# Designing a minibinder for a Kurthia sigma factor

The target is a sigma-70 family RNA polymerase sigma factor from Kurthia, or possibly one domain of it.

Target sequence: MTFEAMLEKLEPMISAHMRKLHIYKEHEQFRQSARVAIWHAWQRFDAEKGDFEPYAFQTIRGALLDELKMSARYEERFVPTEDDALYEQIQGEGCQRTRDFVEFLAPHTTPEECMILHAYYIEGYDHTEIAAMLGMSRAALQKKKSRLLLRLRKEMSRP

Starting binder sequence: MTLKEARIEFIDLLLEASENLENGSKEERREFYKEVYKLFDDILALLAKEKGNGKSSKDDFFK

This is the structural model for those sequences.
């Protein structure tokens, strides 16, 4: 798959991240920052390690958060309606917890599995949104997540 | 609390939370995220203690 084809496929994921982060103004600036980050990630990506989309998920979010930090002095760029977790992410604490969560799970999960748990429990996406990002049905995603958690529990229960 | 027990408790918290995150109020979801982060911080402290004989496991972990 060419980079151009992959980028076109990822544009809805960029849009989803922008909505979750309440980015309602200067859309092209933020979207372009995400595209640049995707291009850099694509250059380093090894297809033998799995699918690009789980890696792209983290790449896009990091780029948008970085852009939000740089744009924070223009304080009317998003509608901060009640989300203390979002403000913590902008301040950088959420980024550290994201890295810690991902690295805790990495020895026990595939990149796709780790993306599912991170998107659901840390970023607050619902099953429908995550399923769309991964090209599966909501029901299939829910089942995959449930099976994943039960597998992890079993692995961590072994003597 | 051992690391093994903390990991199991963390997974059990995630399993229990699926209904709370889908059906909960904004305040209930916010409180759940705080519980998840608090337990996760405890796990990281346990990991550091088990590896902490002169090395930061957090630095090694991020490579």
């Amino acid at each position: 798959m060419t980079f151009e084809a992959m980028l076109e496929k990822l544009e809805p994921m960029i849009s989803a991240h922008m909505r979750k982060l309440h980015i309602y103004k200067e859309h092209e600036q933020f979207r372009q920052s995400a595209r640049v980050a995707i291009w850099h990630a694509w250059q380093r990506f090894d297809a033998e390690k799995g699918d690009f989309e789980p890696y792209a998920f983290q790449t896009i979010r990091g780029a948008l958060l970085d852009e939000l930090k740089m744009s924070a002095r223009y304080e009317e760029r998003f509608v901060p309606t009640e989300d203390d977790a979002l403000y913590e992410q902008i301040q950088g604490e959420g980024c550290q917890r994201t890295r810690d969560f991902v690295e805790f799970l990495a020895p026990h999960t595939t990149p796709e599995e780790c993306m599912i748990l991170h998107a659901y429990y840390i970023e607050g996406y619902d099953h429908t949104e995550i399923a769309a990002m991964l090209g599966m049905s909501r029901a299939a995603l829910q089942k995959k997540k449930s099976r994943l958690l039960l597998r992890l529990r079993k692995e961590m229960s072994r003597p | 609390m051992t690391l093994k027990e903390a990991r199991i408790e963390f997974i059990d918290l995630l399993l229990e939370a699926s209904e709370n995150l889908e059906n909960g109020s904004k305040e209930e979801r916010r409180e759940f995220y705080k519980e998840v982060y608090k337990l996760f911080d405890d796990i990281l402290a346990l990991l550091a203690k088990e590896k902490g004989n002169g090395k930061s496991s957090k630095d090694d972990f991020f490579k």

All structures and binding outcomes here are computed predictions rather than laboratory measurements.

## Helix 1 and the aromatic side chains

The binder's Phe10 rests against target Phe101 and Phe104, while its Ser18 hydrogen-bonds to target Tyr120, Tyr121 and Lys145. Does F10T/S18Y leave the target bound more firmly in the prediction?

No, less firmly, and the mutant cannot be placed reliably. Threonine probably covers the target's rings poorly, and tyrosine may crowd the serine's polar niche.

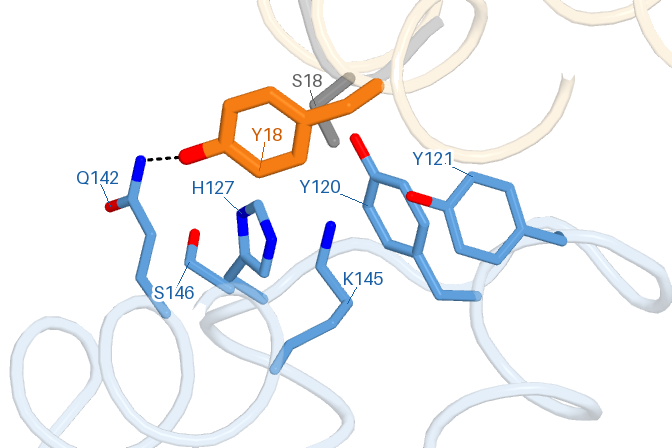
S18Y near target Tyr120, Tyr121 and Lys145, with the old side chain gray, the new one orange and target residues blue. Each close-up shows one of several predicted models, with close polar atoms joined by dashes; the discussion ignores those that don't recur across predictions.

On the binder, Ile11 nestles among target Leu149, Leu152, Arg153 and Met156, Leu14 meets target Tyr121 and Leu149, and Phe32 has no lasting partner. Does I11Q/L14F/F32H make predicted binding less effective?

Yes, less effective, with no trustworthy placement. A polar amide in a greasy hollow could be responsible, as could the extra bulk at position 14.

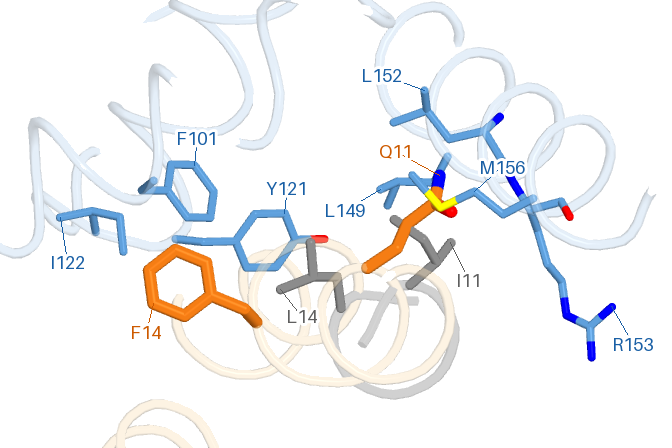
I11Q and L14F, overlaid on the earlier pose, near target Tyr121, Leu149 and Met156.

Binder Phe10 lies against target Phe101 and Phe104, binder Phe40 against target Asp100 and Phe104, and binder Phe62 against target Glu103. What is the computed outcome of F10A/F40Y/F62K?

A reduction in binding, and the complex is left uncertain. Removing the rings at positions 10 and 62 may cost too much hydrophobic surface.

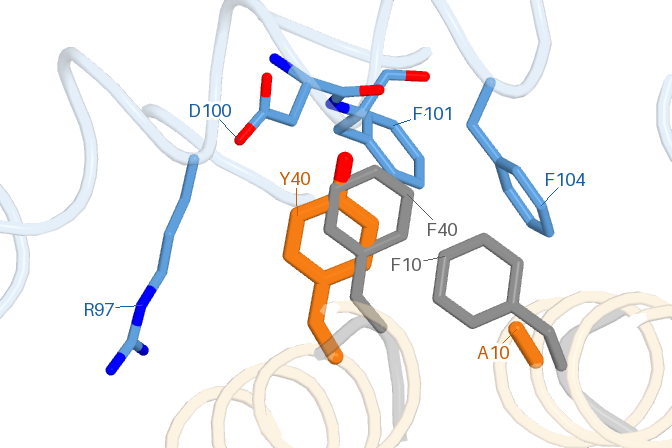
F40Y and F10A beside target Asp100, Phe101 and Phe104.

The binder's Ile11 fills the hollow around target Leu152, whereas its Ile43 has no regular contact. Does I11V/I43L favour or disfavour predicted binding?

It does neither, and the starting design remains the running best. Val11 no longer reaches target Leu152 but keeps Leu149, Arg153 and Met156, which apparently suffices here. Leu43 stays out of the interface.

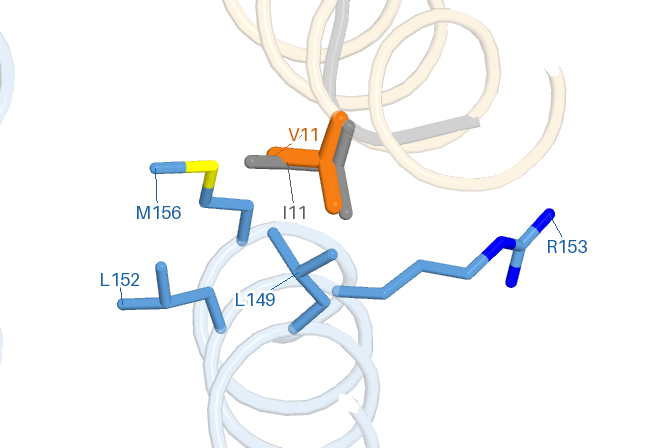
I11V among target Leu149, Leu152, Arg153 and Met156.

## Helix 2 and its neighbours

Binder Phe40, on helix 2, touches target Asp100 and Phe104, while binder Ser57, on helix 3, has no consistent partner. Does F40Y/S57V push predicted affinity up or down?

Up, by a lot, and this mutant becomes the running best. Tyr40 now leans on target Arg97, while Val57 makes no lasting contact. The binder repositions, and its Glu22 and Arg29 gain hydrogen bonds to the target's Tyr120 backbone, although its Asp41 loses a salt bridge to target Arg97. Tyrosine may suit this partly polar edge, but an indirect effect of valine remains possible.

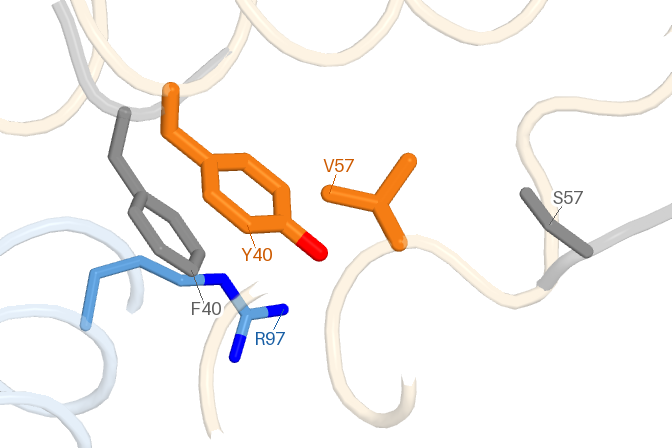
F40Y and S57V with target Arg97, the old binder overlaid on the new pose.

Binder Phe10 now contacts target Phe101, binder Ser18 hydrogen-bonds to target Tyr120 and Lys145, and binder Arg29 to the backbone of target Tyr120 and Tyr121. How does F10M/S18L/R29Q compare with the running best?

It is predicted to bind much more weakly, without a dependable arrangement. Leucine has no hydroxyl to offer, and glutamine may fall short of the target's backbone.

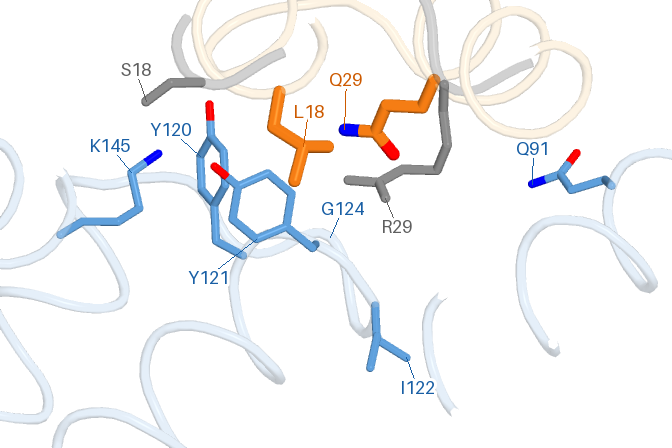
S18L and R29Q, overlaid on the earlier pose, near target Tyr120, Tyr121 and Lys145.

The binder's Ile11 touches target Leu152, Arg153 and Met156, and its Phe62 now covers target Asp100, Phe101 and Phe104. Is the target modelled as more firmly bound with I11V/F62T?

No, far less firmly, and no convincing complex emerges. Valine was tolerated earlier, which casts suspicion on the small, polar Thr62, though the binder's altered position could also make Ile11 more important.

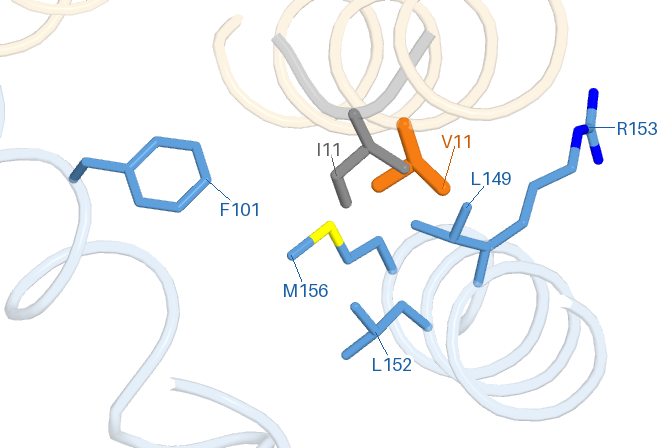
I11V near target Phe101, Leu152, Arg153 and Met156.

Binder Phe10 sits against target Phe101, and binder Tyr37 against target Glu93. Does F10L/Y37N render the binder less effective in the prediction?

No, more effective, and both mutations join the running best. Leu10 keeps the contact with target Phe101. Asn37 hydrogen-bonds to the target's Gly94 backbone and, through its own backbone, to target Arg97, while binder Asp41 regains its salt bridge with that arginine. Smaller side chains may let the helices settle more comfortably.

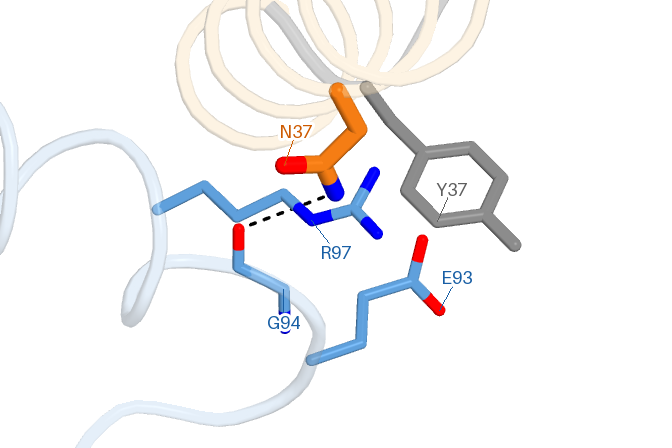
Y37N beside target Glu93, Gly94 and Arg97.

Binder Leu10 touches target Phe101, and binder Tyr40 touches target Arg97. What does the prediction give for L10F/Y40F, which restores both starting residues?

A large reduction in binding. Both phenylalanines reach target Phe101 and Phe104, but the binder moves and its Arg29 loses a hydrogen bond to the target's Tyr121 backbone. More hydrophobic contact seems a poor trade for that alignment. Since Val57 and Asn37 remain, they appear insufficient on their own.

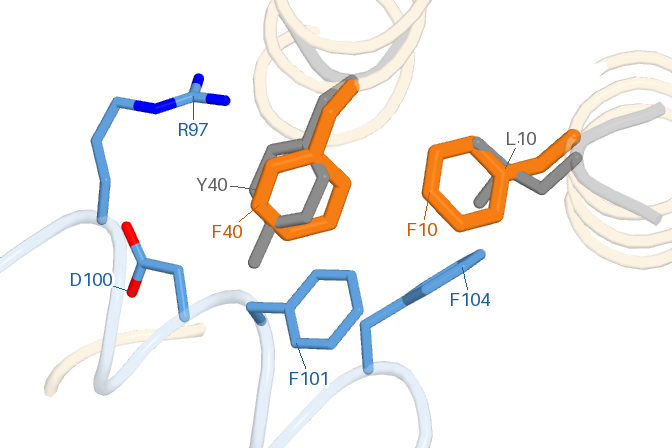
Y40F and L10F near target Arg97, Phe101 and Phe104, the old binder overlaid on the new pose.

## Polar and nonpolar patches along helix 1

Binder Ser18 hydrogen-bonds to target Tyr120 and Lys145. Binder Glu22 hydrogen-bonds to target Tyr120 and His127 and forms a salt bridge with target Arg138. Is S18E/E22S expected to favour binding or disfavour it?

It strongly disfavours binding. Glu18 pairs with target Lys145 and hydrogen-bonds to target Tyr121 and Ser146, but Ser22 holds on to nothing. The binder shifts, bringing the start of helix 1 against target Phe104. The new salt bridge probably cannot replace the network around position 22.

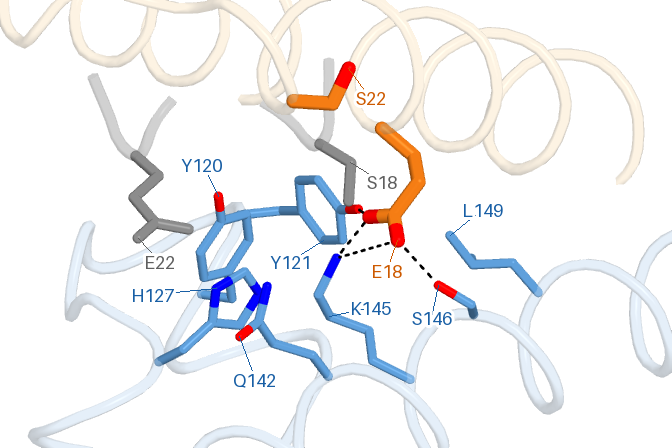
S18E and E22S near target Tyr120, His127, Lys145 and Ser146.

The binder's Glu22 links target Tyr120, His127 and Arg138, and its Arg29 bonds to the backbone of target Tyr120 and Tyr121. Which way does E22D/R29Q move computed affinity?

Down, sharply. Asp22 retains target His127 and Arg138 but loses the backbone bond to Tyr120, and Gln29 disengages. Keeping the negative charge is not enough in this pair, perhaps because both shorter residues loosen the hold around target Tyr120.

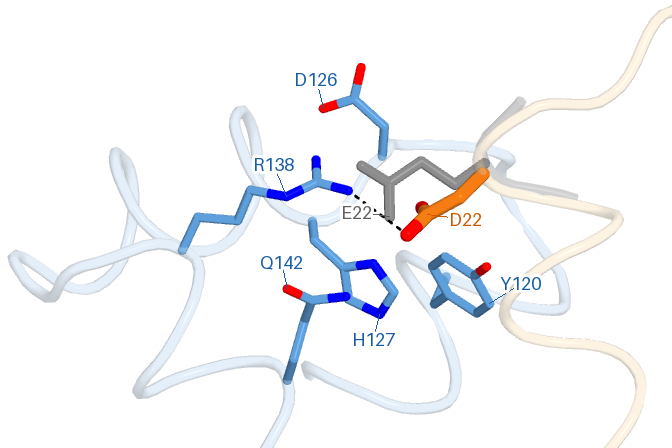
E22D near target Tyr120, His127 and Arg138.

Binder Ile8 lies along target Arg153, Met156 and Ser157, and binder Phe32 against target Thr98 and Tyr121. How well is I8V/F32R predicted to bind beside the running best?

Much more weakly. Val8 keeps only target Met156, and Arg32 finds no regular partner. The binder slips, and its Ser18 and Glu22 lose their backbone bonds to target Tyr120. Lost nonpolar support on either helix might let it drift.

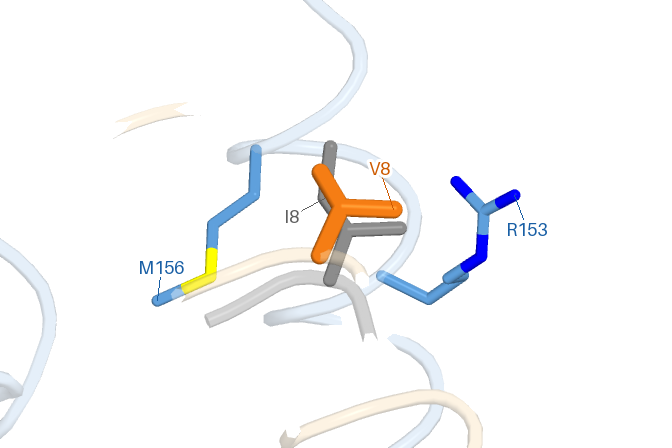
I8V near target Arg153 and Met156, the old binder overlaid on the new pose.

Binder Ile11 contacts target Phe101, Leu152, Arg153 and Met156, binder Ser18 bonds to target Tyr120 and Lys145, and binder Leu44 grazes target Arg97. Would I11M/S18D/L44R give a firmer predicted hold?

No, a far weaker one. Met11 loses target Phe101, Asp18 bonds to target Tyr120 and pairs with Lys145, and Arg44 just brushes target Asp100. Binder Glu22 and Arg29 each lose a backbone-linked hydrogen bond, suggesting that the mutations disturb the surrounding fit.

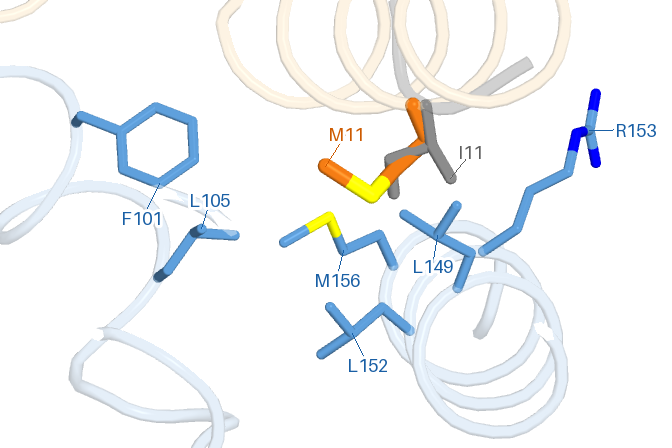
I11M among target Phe101, Leu152, Arg153 and Met156.

The binder's Leu10 meets target Phe101, and its Asn37 hydrogen-bonds to target Gly94 and Arg97. Does L10Y/N37A make modelled binding less effective?

Yes, less effective. Tyr10 still reaches target Phe101, but Ala37 only skims target Gly94. The missing hydrogen bonds are a plausible cause, although the bulkier tyrosine may contribute.

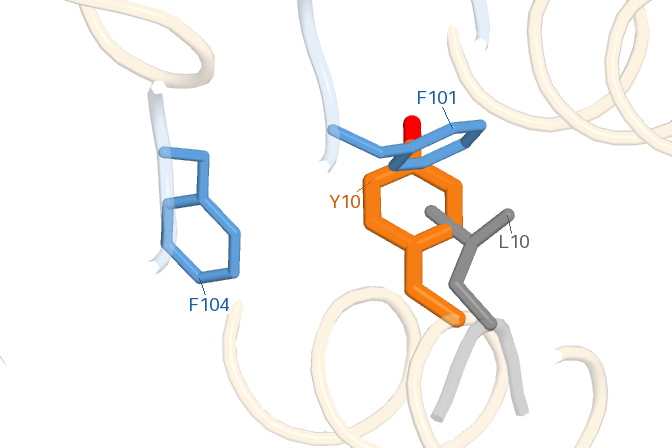
L10Y beside target Phe101 and Phe104.

Binder Ile11 occupies the hollow between target Phe101 and Met156, while binder Glu22 engages target Tyr120, His127 and Arg138. What is the predicted effect of I11F/E22R?

A steep reduction in binding, with no credible docking. Phenylalanine may overfill the hollow, and arginine would bring a positive charge up against target Arg138.

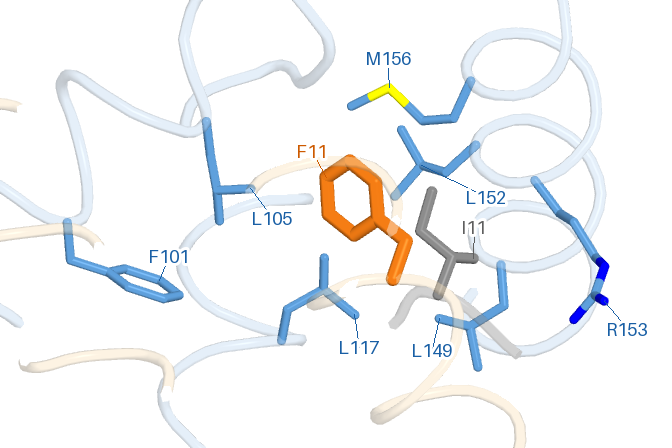
I11F near target Phe101, Leu149, Leu152 and Met156.

## The rim of the interface and helix 3

Binder Arg7 stretches across target Phe104 and Met156, and binder Tyr40 rests on target Arg97. Does R7W/Y40T help or hinder computed binding?

It hinders binding greatly. Trp7 keeps both partners and adds target Leu105, but Thr40 hardly reaches target Arg97 or Phe101. Binder Arg29 loses its bond to target Tyr121, and binder Phe32 leaves target Thr98. Helix 2 may need the tyrosine's bulk to stay seated.

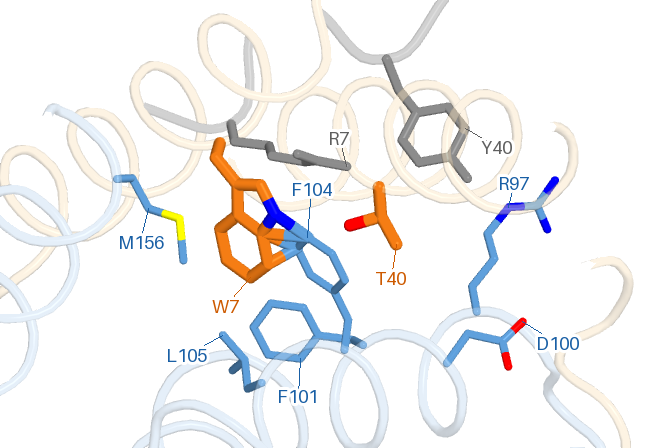
R7W and Y40T near target Arg97, Phe104, Leu105 and Met156.

On the binder, Ile8 touches target Arg153, Met156 and Ser157, Arg29 bonds to the backbone of target Tyr120 and Tyr121, and Arg30 has no lasting partner. Does I8Y/R29Y/R30M raise or lower expected affinity?

It lowers it greatly, leaving the binder's position unresolved. Tyr8 may be too large for its ledge, and Tyr29 is unlikely to reproduce arginine's hydrogen bonds.

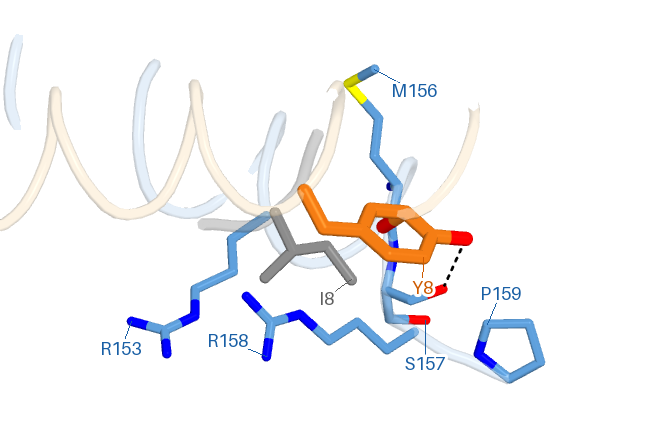
I8Y near target Arg153, Met156 and Ser157.

Binder Leu47 has no regular target contact, while on helix 3 its Phe61 grazes target Phe104 and its Phe62 lies against target Phe101 and Phe104. How does L47M/F61L/F62L bind compared with the running best?

More tightly, by prediction, so all three mutations are kept. None of the new side chains consistently touches the target, and binder Lys4 and Phe32 lose contact with target Ser157 and Thr98, respectively. The contacts do not explain the gain.

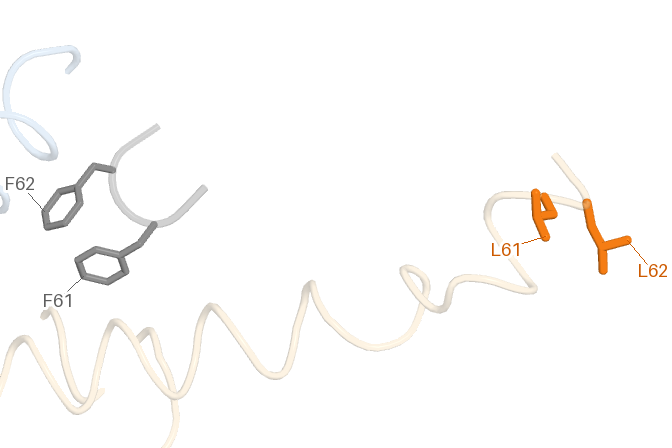
F62L and F61L, the old binder overlaid on the new pose, with no target residue close enough to draw.

## What the target asks of a binder

The best design overall carries F10L/Y37N/F40Y/L47M/S57V/F61L/F62L. It is predicted to bind far better than the starting design, with a confidently modelled interface.

Its sequence: MTLKEARIELIDLLLEASENLENGSKEERREFYKEVNKLYDDILALMAKEKGNGKSVKDDLLK

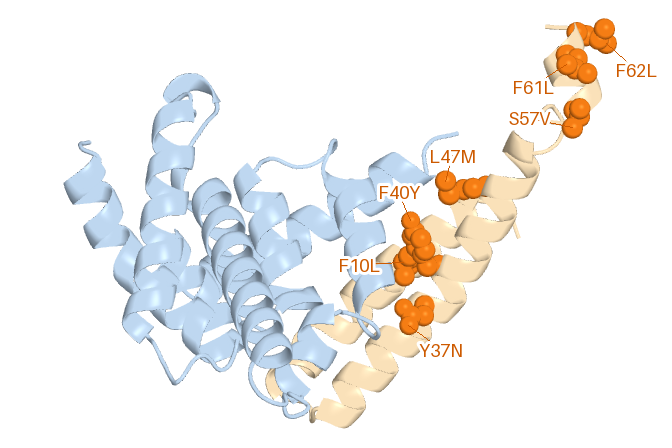
The whole final complex, with the target pale blue, the binder pale orange and side chains that differ from the start as orange spheres.

The predictions favour medium-sized aliphatic side chains along binder helix 1. Ile8, Leu10, Ile11, Leu14 and Leu15 cover a surface that includes target Phe101, Leu149, Leu152 and Met156, with binder Asp12 pairing with target Arg153 alongside. Further on, they favour a small hydroxyl at binder position 18 for target Lys145, glutamate at 22 for target His127 and Arg138, and arginine at 29 for the target's Tyr121 backbone.

On binder helix 2, they favour Phe32 and Tyr33 near target Tyr121, and Asn37, Tyr40 and Asp41 around target Arg97. Helix 3 appears not to need direct contact.

Because the mutations come in groups, these preferences are inferences. The predictions argue against rings at binder positions 8, 11 and 14, bulk or charge at 18, shortening or reversing the charge of 22, replacing Arg29, and any added contact that costs the hydrogen bonds around target Tyr120 and Tyr121.